The target was an RNA 2'-phosphotransferase from an unclassified Caudoviricetes phage, possibly a single domain of the full protein. The binder was a nanobody (VHH).

Target sequence: MKLYHATDFDNLGKILAEGLKPSAGVIYLAESYEKALAFLSLRNVDTIVVLELEVDIEKCTESFDHNEKMFCSLFHFDTCRAWTYDKTIEVDDIDFSKARKYDRK

Starting nanobody sequence: QVQLQESGGGLVQPGGSLRLSCAASGFTVSTYEMGWFRQAPGKEREFVAASTQSYGAINYADSVKGRFTISTDNAKNTVYLQMNSLNSGDTAVYYCAANKGLPSKLRRPSSYKYWGQGTQVTVSS

Co-folded model of the target and the binder:
């Protein structure tokens, strides 16, 4: 299943070198580029990169840490589900050609 | 026209060192993803190292980490592979590879569009 992770663009070099490592024990995953961007857009991050990841959803845990109703209302989504993954996503499992960069001018 | 030319291969004793060079023409190495791969007879081409100067990232295969160093001389438009503590398992033809932008899979040969012709490294006593 394809899931999406938004992070500060400044982290991309470390991800290229070491893979995508859990932060505080988990990696947060979203349903789409737009929804991943929305989760991070409420933080003060100037440049965001969103990675597309092929993950086994059965090895993920659905997260209810966010206010889904608020995100759906604010961003006009039908759903805004999230998952956590508790292991490193290795560099070989990331297709960097599908990464999208977003500048927040 | 993009071209890559490897040099610096040869015969070396176990524990020895060798520096490979990859001279690039038709593009600027600092704007491309640059990689080193190797192929022993009868084996698949395997990843050695990659450098992404645009992102300041370097990735090494586990088998060469701590022994090999990838570097770049932008003035000479050349990428290097410094190989130290060589052993018989390092015997192979070494290839320089390049791709514009990030490769889809950093360690896969199919993600790199441009290839040199290779240089032979032989480690024997």
């Amino acid at each position: 299943m394809k899931l999406y992770h938004a992070t500060d663009f400044d982290n991309l070099g470390k991800i290229l070198a070491e893979g995508l490592k859990p932060s505080a024990g988990v990696i947060y995953l979203a349903e789409s580029y737009e929804k991943a961007l929305a989760f991070l857009s409420l933080r003060n991050v100037d440049t965001i990169v969103v990675l597309e990841l092929e993950v086994d959803i059965e090895k993920c845990t659905e997260s209810f840490d966010h206010n889904e109703k608020m995100f759906c209302s604010l961003f006009h989504f039908d759903t805004c589900r999230a998952w956590t993954y508790d292991k490193t996503i290795e560099v070989d499992d990331i297709d960097f050609s599908k990464a999208r960069k977003y500048d927040r001018k | 026209q993009v071209q890559l030319q490897e040099s610096g291969g040869g015969l070396v004793q176990p524990g020895g060192s060798l520096r490979l060079s990859c001279a690039a023409s038709g593009f600027t190495v600092s704007t491309y993803e640059m990689g080193w791969f190797r192929q022993a007879p009868g084996k698949e081409r395997e990843f050695v190292a990659a450098s992404t100067q645009s992102y300041g990232a370097i990735n090494y295969a586990d088998s060469v980490k701590g022994r090999f160093t990838i570097s770049t001389d932008n003035a000479k438009n050349t990428v290097y592979l410094q190989m130290n503590s060589l052993n018989s398992g390092d015997t192979a033809v070494y290839y320089c590879a390049a791709n514009k932008g990030l490769p889809s899979k950093l360690r896969r040969p199919s993600s790199y569009k441009y290839w040199g012709q290779g240089t032979q490294v032989t480690v024997s006593s």

The site comprised two largely helical stretches of the target, one with Phe9, Leu12, Gly13, Leu16 and Ala17, the other running from Val91 to Ser97, along with Lys101 on a strand. Residues are numbered sequentially along each chain, without an antibody numbering scheme.

In the starting model, the nanobody's CDR2 lay against the first stretch. Tyr55 packed on Phe9, Leu12 and Leu16, Ala57 rested on Gly13 and Leu16, and Asn59 hydrogen-bonded to the backbone of Leu16 and Ala17. In CDR3, Leu102 bridged the target's Leu16 and Phe96, Ser104 made a main-chain hydrogen bond with Phe96, and Lys105 bonded to the Asp92 backbone. Leu106 and Arg107 both touched Val91, and Arg107 also leaned on Asp92.

All structures and binding changes described here were computed, and none was measured at the bench. Each mutant was built on and compared with the template, meaning the best design so far.

## Mutant 1: L102Y

L102Y, in CDR3, was predicted to weaken binding. The leucine had sat between the target's Leu16 and Phe96, and with tyrosine there the complex could not be modelled reliably. The longer, rigid ring may have fitted poorly in these surroundings.

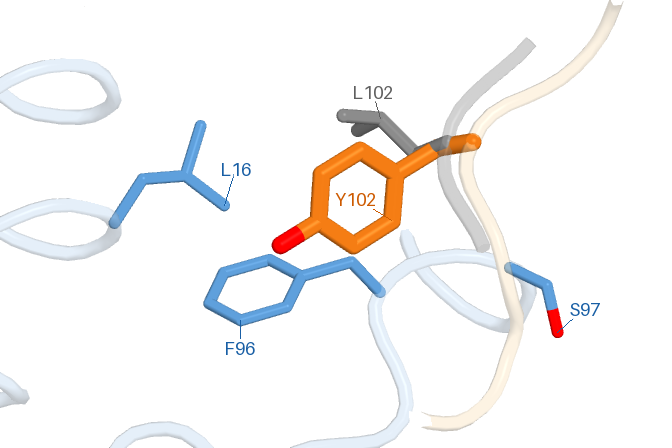
L102Y beside the target's Leu16, Phe96 and Ser97, with the old side chain in gray, the new one in orange and target residues in blue. Throughout, dashed lines are the polar contacts of just the one model drawn; the text goes by what most predictions agree on, which may be fewer bonds.

## Mutant 2: T52V

T52V left predicted binding essentially unchanged. Swapping a hydroxyl for a methyl turned this CDR2 residue's marginal contact with the target's Leu16 into real packing, and the nanobody's Arg107 gained a backbone hydrogen bond to Asp92. Neither brought a net benefit, so the template stayed.

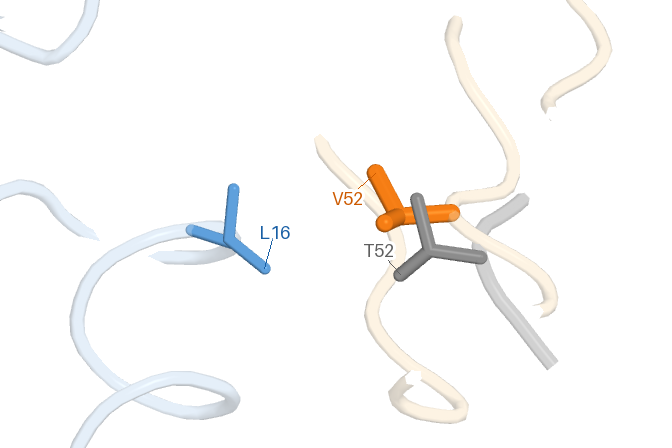
T52V next to the target's Leu16.

## Mutant 3: A57P/L102T/S104T/R107N

With A57P/L102T/S104T/R107N, the modelled interface deteriorated sharply, and no dependable pose emerged. The replaced residues had contacted the target's Gly13, Leu16, Phe96, Val91 and Asp92, so both halves of the site were disturbed at once. Proline restricts the backbone, and threonine offers less hydrophobic surface than leucine, but no single mutation could be blamed.

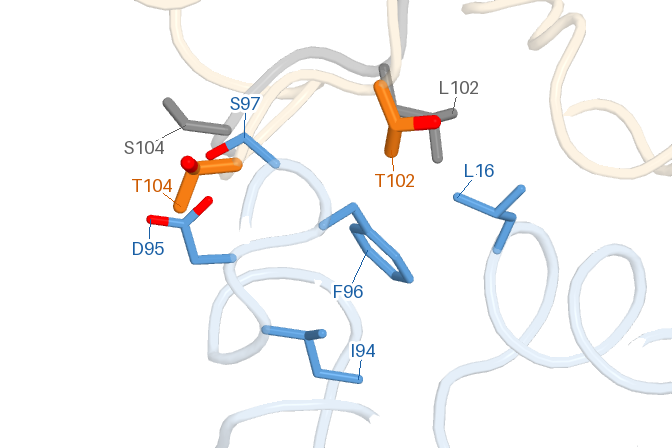
L102T and S104T laid onto the template's pose, near the target's Leu16 and Ile94 to Ser97.

## Mutant 4: S54E/G56N/A57G

S54E/G56N/A57G came out ahead in the prediction and became the template. The mutated CDR2 residues did little directly: Glu54, like the serine before it, had no persistent contact, Asn56 grazed the target's Gly13, and Gly57 only brushed the Gly13 and Leu16 surface that alanine had packed against.

Their neighbour Tyr55, however, gained a main-chain hydrogen bond with Gly13. A helical glycine leaves its backbone exposed, and the altered loop may have settled closer to it. The three contributions could not be separated.

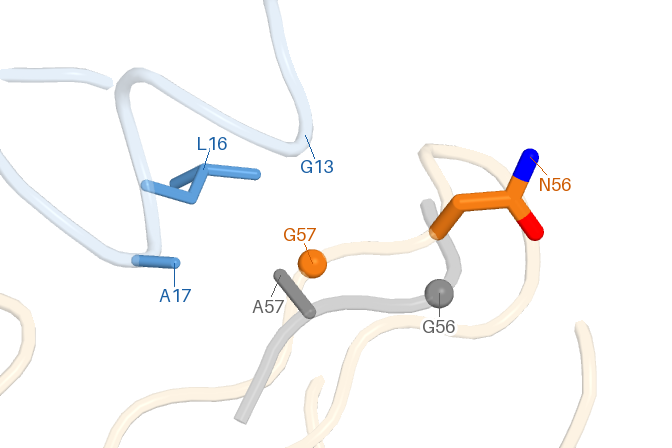
A57G and G56N facing the target's Gly13, Leu16 and Ala17.

## Mutant 5: L102Y

On the new template, L102Y again fell behind in the prediction. This time a pose was obtained, in which the tyrosine kept the target's Phe96 and reached Leu12 and Ala99 but gave up Leu16. The new contacts apparently did not make up for leaving that leucine less covered.

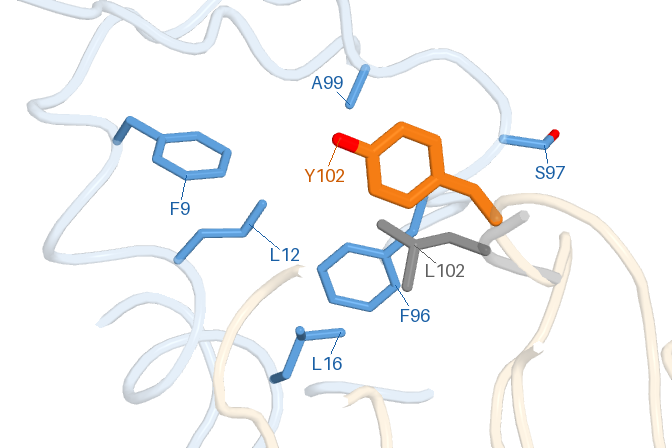
L102Y among the target's Phe9, Leu12, Leu16, Phe96, Ser97 and Ala99.

## Mutant 6: I58L/N59F/R107M

I58L/N59F/R107M was predicted to weaken binding greatly, and the nanobody's placement became uncertain. Ile58 had only skimmed the target's Ala17, but Asn59 had bonded to the Leu16 and Ala17 backbone, and in this template Arg107 formed a salt bridge with Asp92. Phenylalanine and methionine can supply neither interaction, so either loss could have mattered.

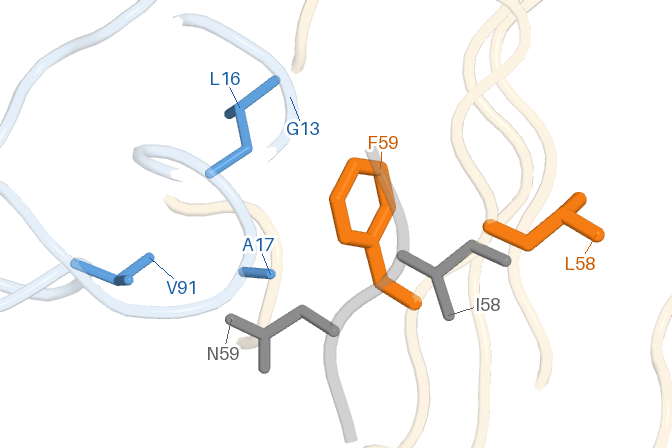
N59F and I58L near the target's Gly13, Leu16, Ala17 and Val91.

## Mutant 7: T52V/I58T/L102Y

T52V/I58T/L102Y finished level with the template in the prediction and was not kept. Tyr102 packed only on the target's Phe96, while Val52 took up Leu16 and Thr58 lightly touched Leu16 and Ala17. Elsewhere in the nanobody, Leu106 moved from Val91 to Leu16, Tyr55 reached Phe96, and Glu54 formed a salt bridge with Lys101. Renewed cover for Leu16 may have offset the cost of the tyrosine.

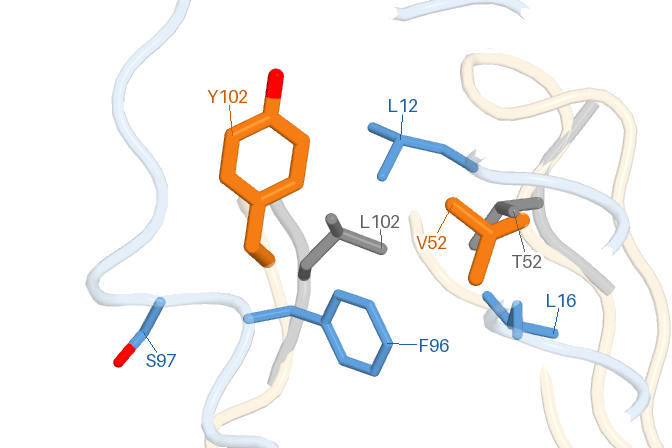
L102Y and T52V around the target's Leu12, Leu16, Phe96 and Ser97.

## Mutant 8: I58T

Alone, I58T made no appreciable difference to predicted binding. Threonine grazed the target's Ala17 just as isoleucine had, suggesting that this peripheral CDR2 position did not need a large hydrophobic side chain.

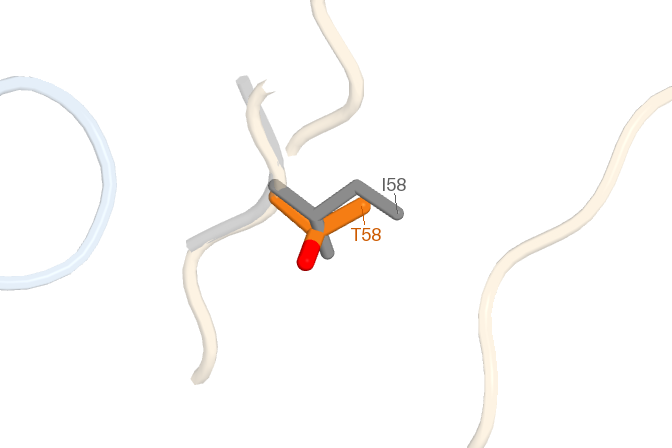
I58T, with no target residue near enough to be drawn.

## Mutant 9: T52V

The modelled interface neither improved nor deteriorated with T52V. Valine once more packed on the target's Leu16, but the nanobody's Leu102 lost its contact with that residue. One hydrophobic partner seemed simply to replace another, and the template was retained.

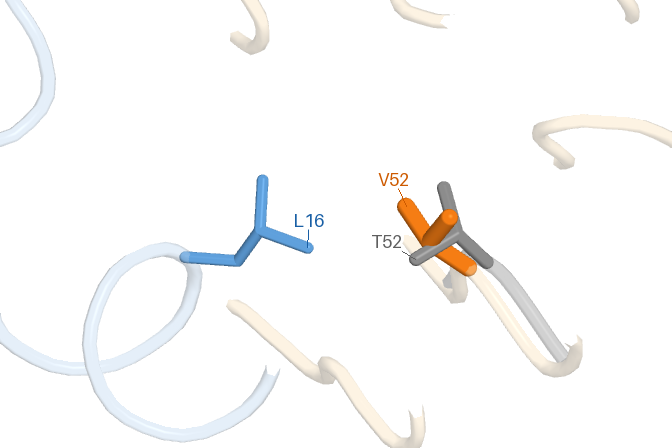
T52V alongside the target's Leu16.

## Mutant 10: N59V

N59V came out far behind in the prediction, with no trustworthy pose. Valine cannot reproduce the asparagine's hydrogen bonding to the target's backbone at Leu16 and Ala17. Backbone groups near a helix end often need an outside partner, and this single mutation suggested that Asn59 anchored CDR2 by providing one.

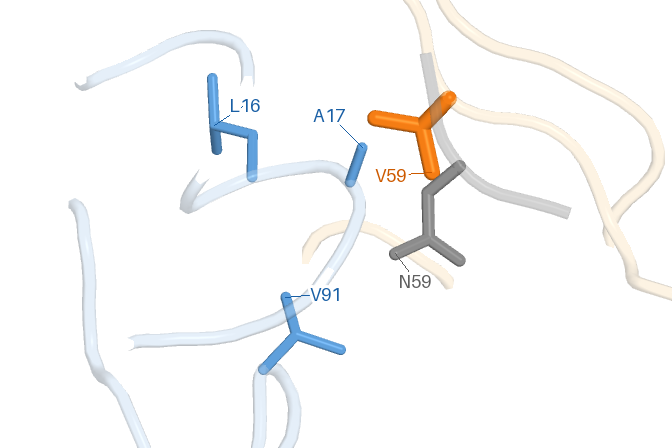
N59V near the target's Leu16, Ala17 and Val91.

## Mutant 11: Y55D/G57Y/P103W/R107N

Predicted binding dropped steeply with Y55D/G57Y/P103W/R107N, and the model found no convincing arrangement. Asp55 put a charge where tyrosine had packed on the target's Phe9 and Leu12, while Asn107 could not keep the salt bridge to Asp92. Large rings also replaced Gly57, beside Gly13 and Leu16, and Pro103, beside Asp95 to Ser97. Any of these could have been disruptive.

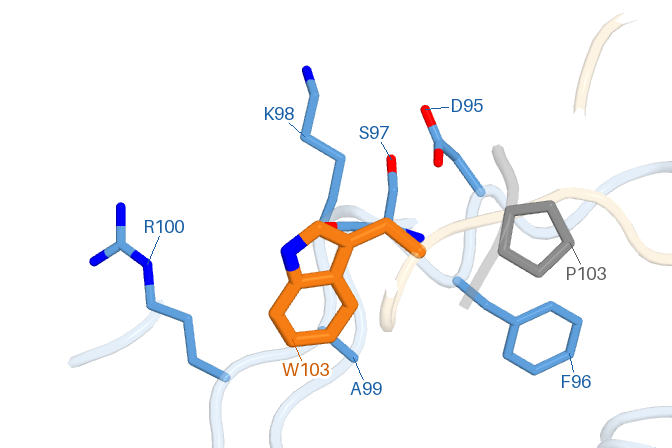
P103W laid onto the template's pose, beside the target's Asp95 to Arg100.

## Mutant 12: L106R

L106R was predicted to weaken binding severely. The CDR3 leucine had packed against the target's Val91, and the arginine mutant had no reliable pose. Despite the acidic residues that follow Val91 in the target, this spot appeared to need a nonpolar side chain and to accommodate a long, charged one poorly.

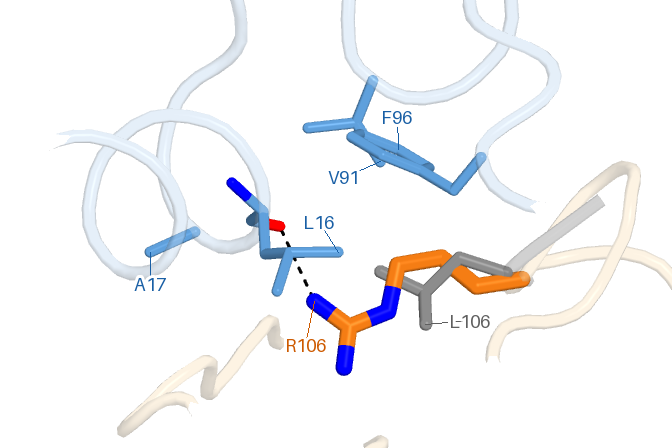
L106R amid the target's Leu16, Ala17, Val91 and Phe96.

## Mutant 13: E33A/I58T/L102Y

The modelled interface deteriorated with E33A/I58T/L102Y. Position 33, in CDR1, made no lasting contact before or after, Thr58 skimmed the target's Leu16 and Ala17, and Arg107 gained packing on Val91 and Asp92. Tyr102 again held Phe96 while releasing Leu16. Mutant 7 had carried T52V in place of E33A and broken even, consistent with the valine helping to accommodate the tyrosine.

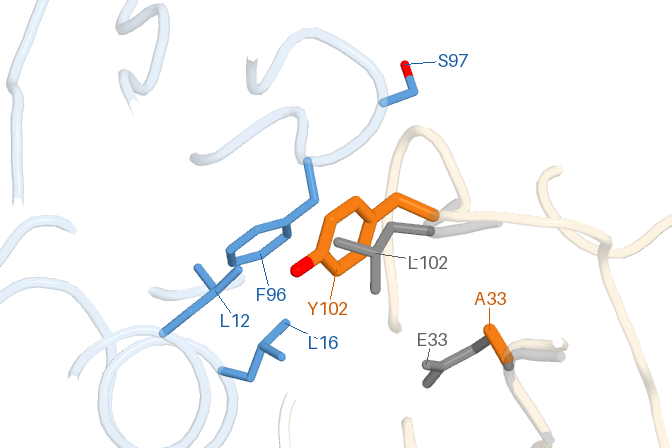
L102Y and E33A, shown with the target's Leu12, Leu16, Phe96 and Ser97.

## Mutant 14: N59I/P103V/S104E/L106V

N59I/P103V/S104E/L106V trailed the template by a wide margin in the prediction, and its pose was unresolved. Isoleucine removed the side-chain hydrogen bonding at position 59, which may have been enough, given the result with N59V. In addition, Val106 shortened the side chain facing the target's Val91, Val103 removed a proline's constraint, and Glu104 brought negative charge near Asp95, which the serine had lightly touched.

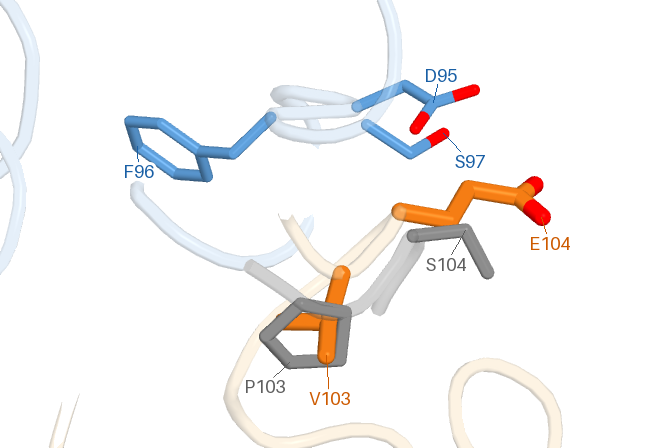
S104E and P103V by the target's Asp95, Phe96 and Ser97.

## Mutant 15: Y55N/G57S/I58V/L102M

Y55N/G57S/I58V/L102M caused a large loss in predicted binding and gave no credible pose. Asn55 replaced the ring lying on the target's Phe9 and Leu12, Ser57 added a side chain close to Gly13, Val58 trimmed a peripheral residue near Ala17, and flexible Met102 replaced the leucine between Leu16 and Phe96. Crowding at Gly13 was one possibility, but the cause remained open.

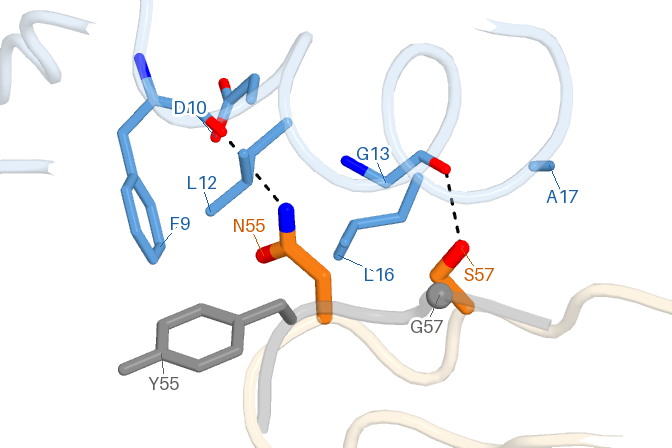
Y55N and G57S along the target's Phe9, Asp10, Leu12, Gly13, Leu16 and Ala17.

## Mutant 16: T52V/Y55S/L102Y/S111A

T52V/Y55S/L102Y/S111A was predicted to strengthen binding and became the template. Ser55 lost the tyrosine's packing on the target's Phe9 but kept Leu12 and the main-chain bond to Gly13. Tyr102 now packed on Leu12 and Phe96, with Val52 covering Leu16. Glu54 took over Phe9 and formed a salt bridge with Lys101, and Pro103 gained a backbone hydrogen bond with Phe96. Position 111 stayed clear of the target.

Shrinking residue 55 may have made room for the ring at 102 while valine looked after Leu16. This would fit the earlier Tyr102 mutants, which all retained Tyr55, although no individual mutation could be credited.

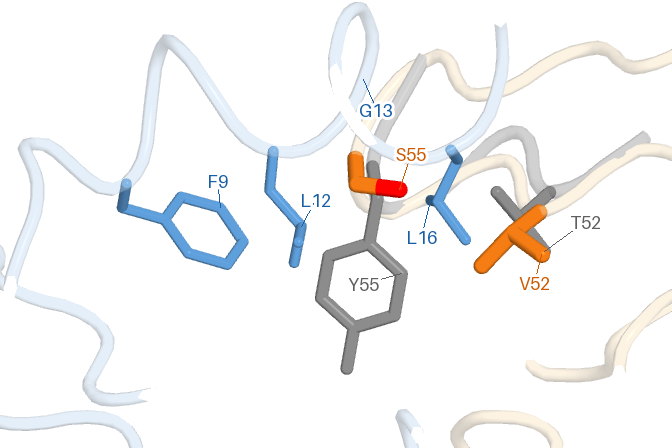
Y55S and T52V against the target's Phe9, Leu12, Gly13 and Leu16.

## Mutant 17: E33A

The modelled interface improved with E33A, which was carried forward. Neither glutamate nor alanine made steady contact with the target. The nanobody's Leu106 gained packing on Leu16, while Pro103 lost its backbone bond to Phe96. These shifts did not clearly explain the gain, which was probably indirect and had not been apparent in the combination in mutant 13.

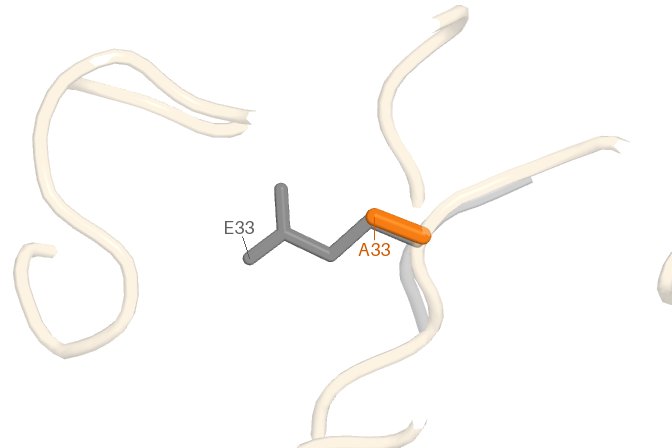
E33A, with no target residue within drawing range.

## Mutant 18: K105Q

Predicted binding held steady with K105Q, and the template kept its lysine. That CDR3 residue had hydrogen-bonded to the backbone of the target's Asp92, whereas glutamine found no stable partner. The bond evidently contributed little, perhaps because water competes well for such a mobile side chain.

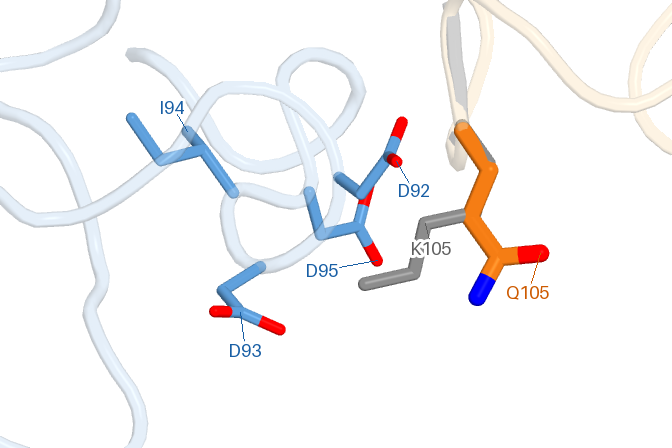
K105Q near the target's Asp92, Asp93, Ile94 and Asp95.

## Mutant 19: P103A

P103A came out well behind in the prediction, a large setback that left the template in place. Proline had only brushed the target's Asp95, Phe96 and Ser97, and alanine still brushed the latter two. Ser104 gained a main-chain bond with Phe96, but Glu54 lost Phe9 and Leu106 lost Leu16. These more distant losses suggested that the proline's rigidity held CDR3 in shape and helped seat the whole nanobody.

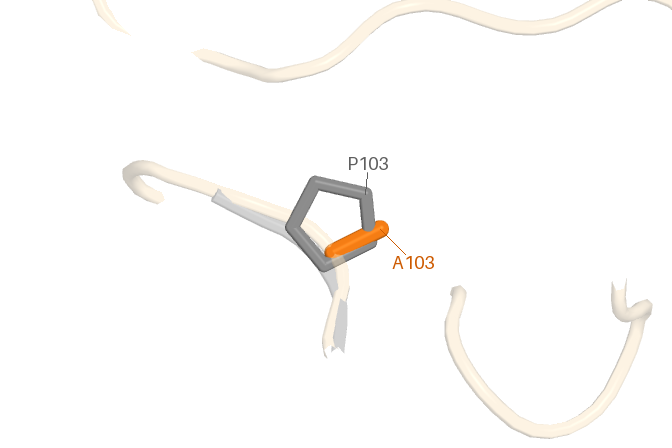
P103A, with no target residue close enough to be shown.

## The final design

The best design was mutant 17, which carried E33A/T52V/S54E/Y55S/G56N/A57G/L102Y/S111A relative to the start. It came out far ahead of the starting nanobody in the prediction, and its interface was modelled with confidence.

Final nanobody sequence: QVQLQESGGGLVQPGGSLRLSCAASGFTVSTYAMGWFRQAPGKEREFVAASVQESNGINYADSVKGRFTISTDNAKNTVYLQMNSLNSGDTAVYYCAANKGYPSKLRRPSAYKYWGQGTQVTVSS

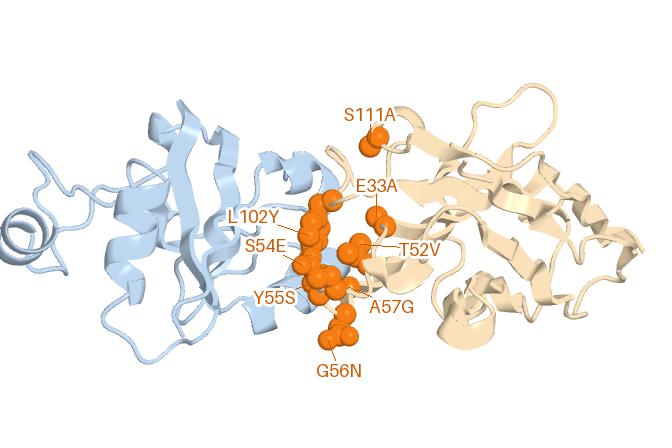
The whole final complex, with the target in pale blue, the nanobody in pale orange and the side chains that differ from the start as orange spheres.

## What the target wanted

The predictions favored nonpolar cover over the target's Phe9, Leu12, Leu16, Val91 and Phe96. In the final model, the nanobody's Val52, Tyr102 and Leu106 converged on Leu16. Tyr102 also reached Leu12 and Phe96, and Leu106 reached Val91 and Phe96. Tyrosine at 102 was part of a gain only in the company of Val52, the small Ser55 and Ala111, so these positions were best treated as a set.

Around that patch, the models favored an asparagine at 59 bonding to the Leu16 and Ala17 backbone, and a main-chain bond from residue 55 to Gly13, with glycine nearby at 57. Salt bridges from Glu54 to Lys101 and from Arg107 to Asp92 completed the interface, though neither was tested alone. Proline at 103 and alanine at 33 were preferred despite little or no direct contact, while Thr58 and Gln105 were tolerated.

The predictions argued most clearly against a hydrophobic residue at 59, arginine at 106, loss of the proline at 103, and a tyrosine at 102 introduced without adjusting the side chains around it.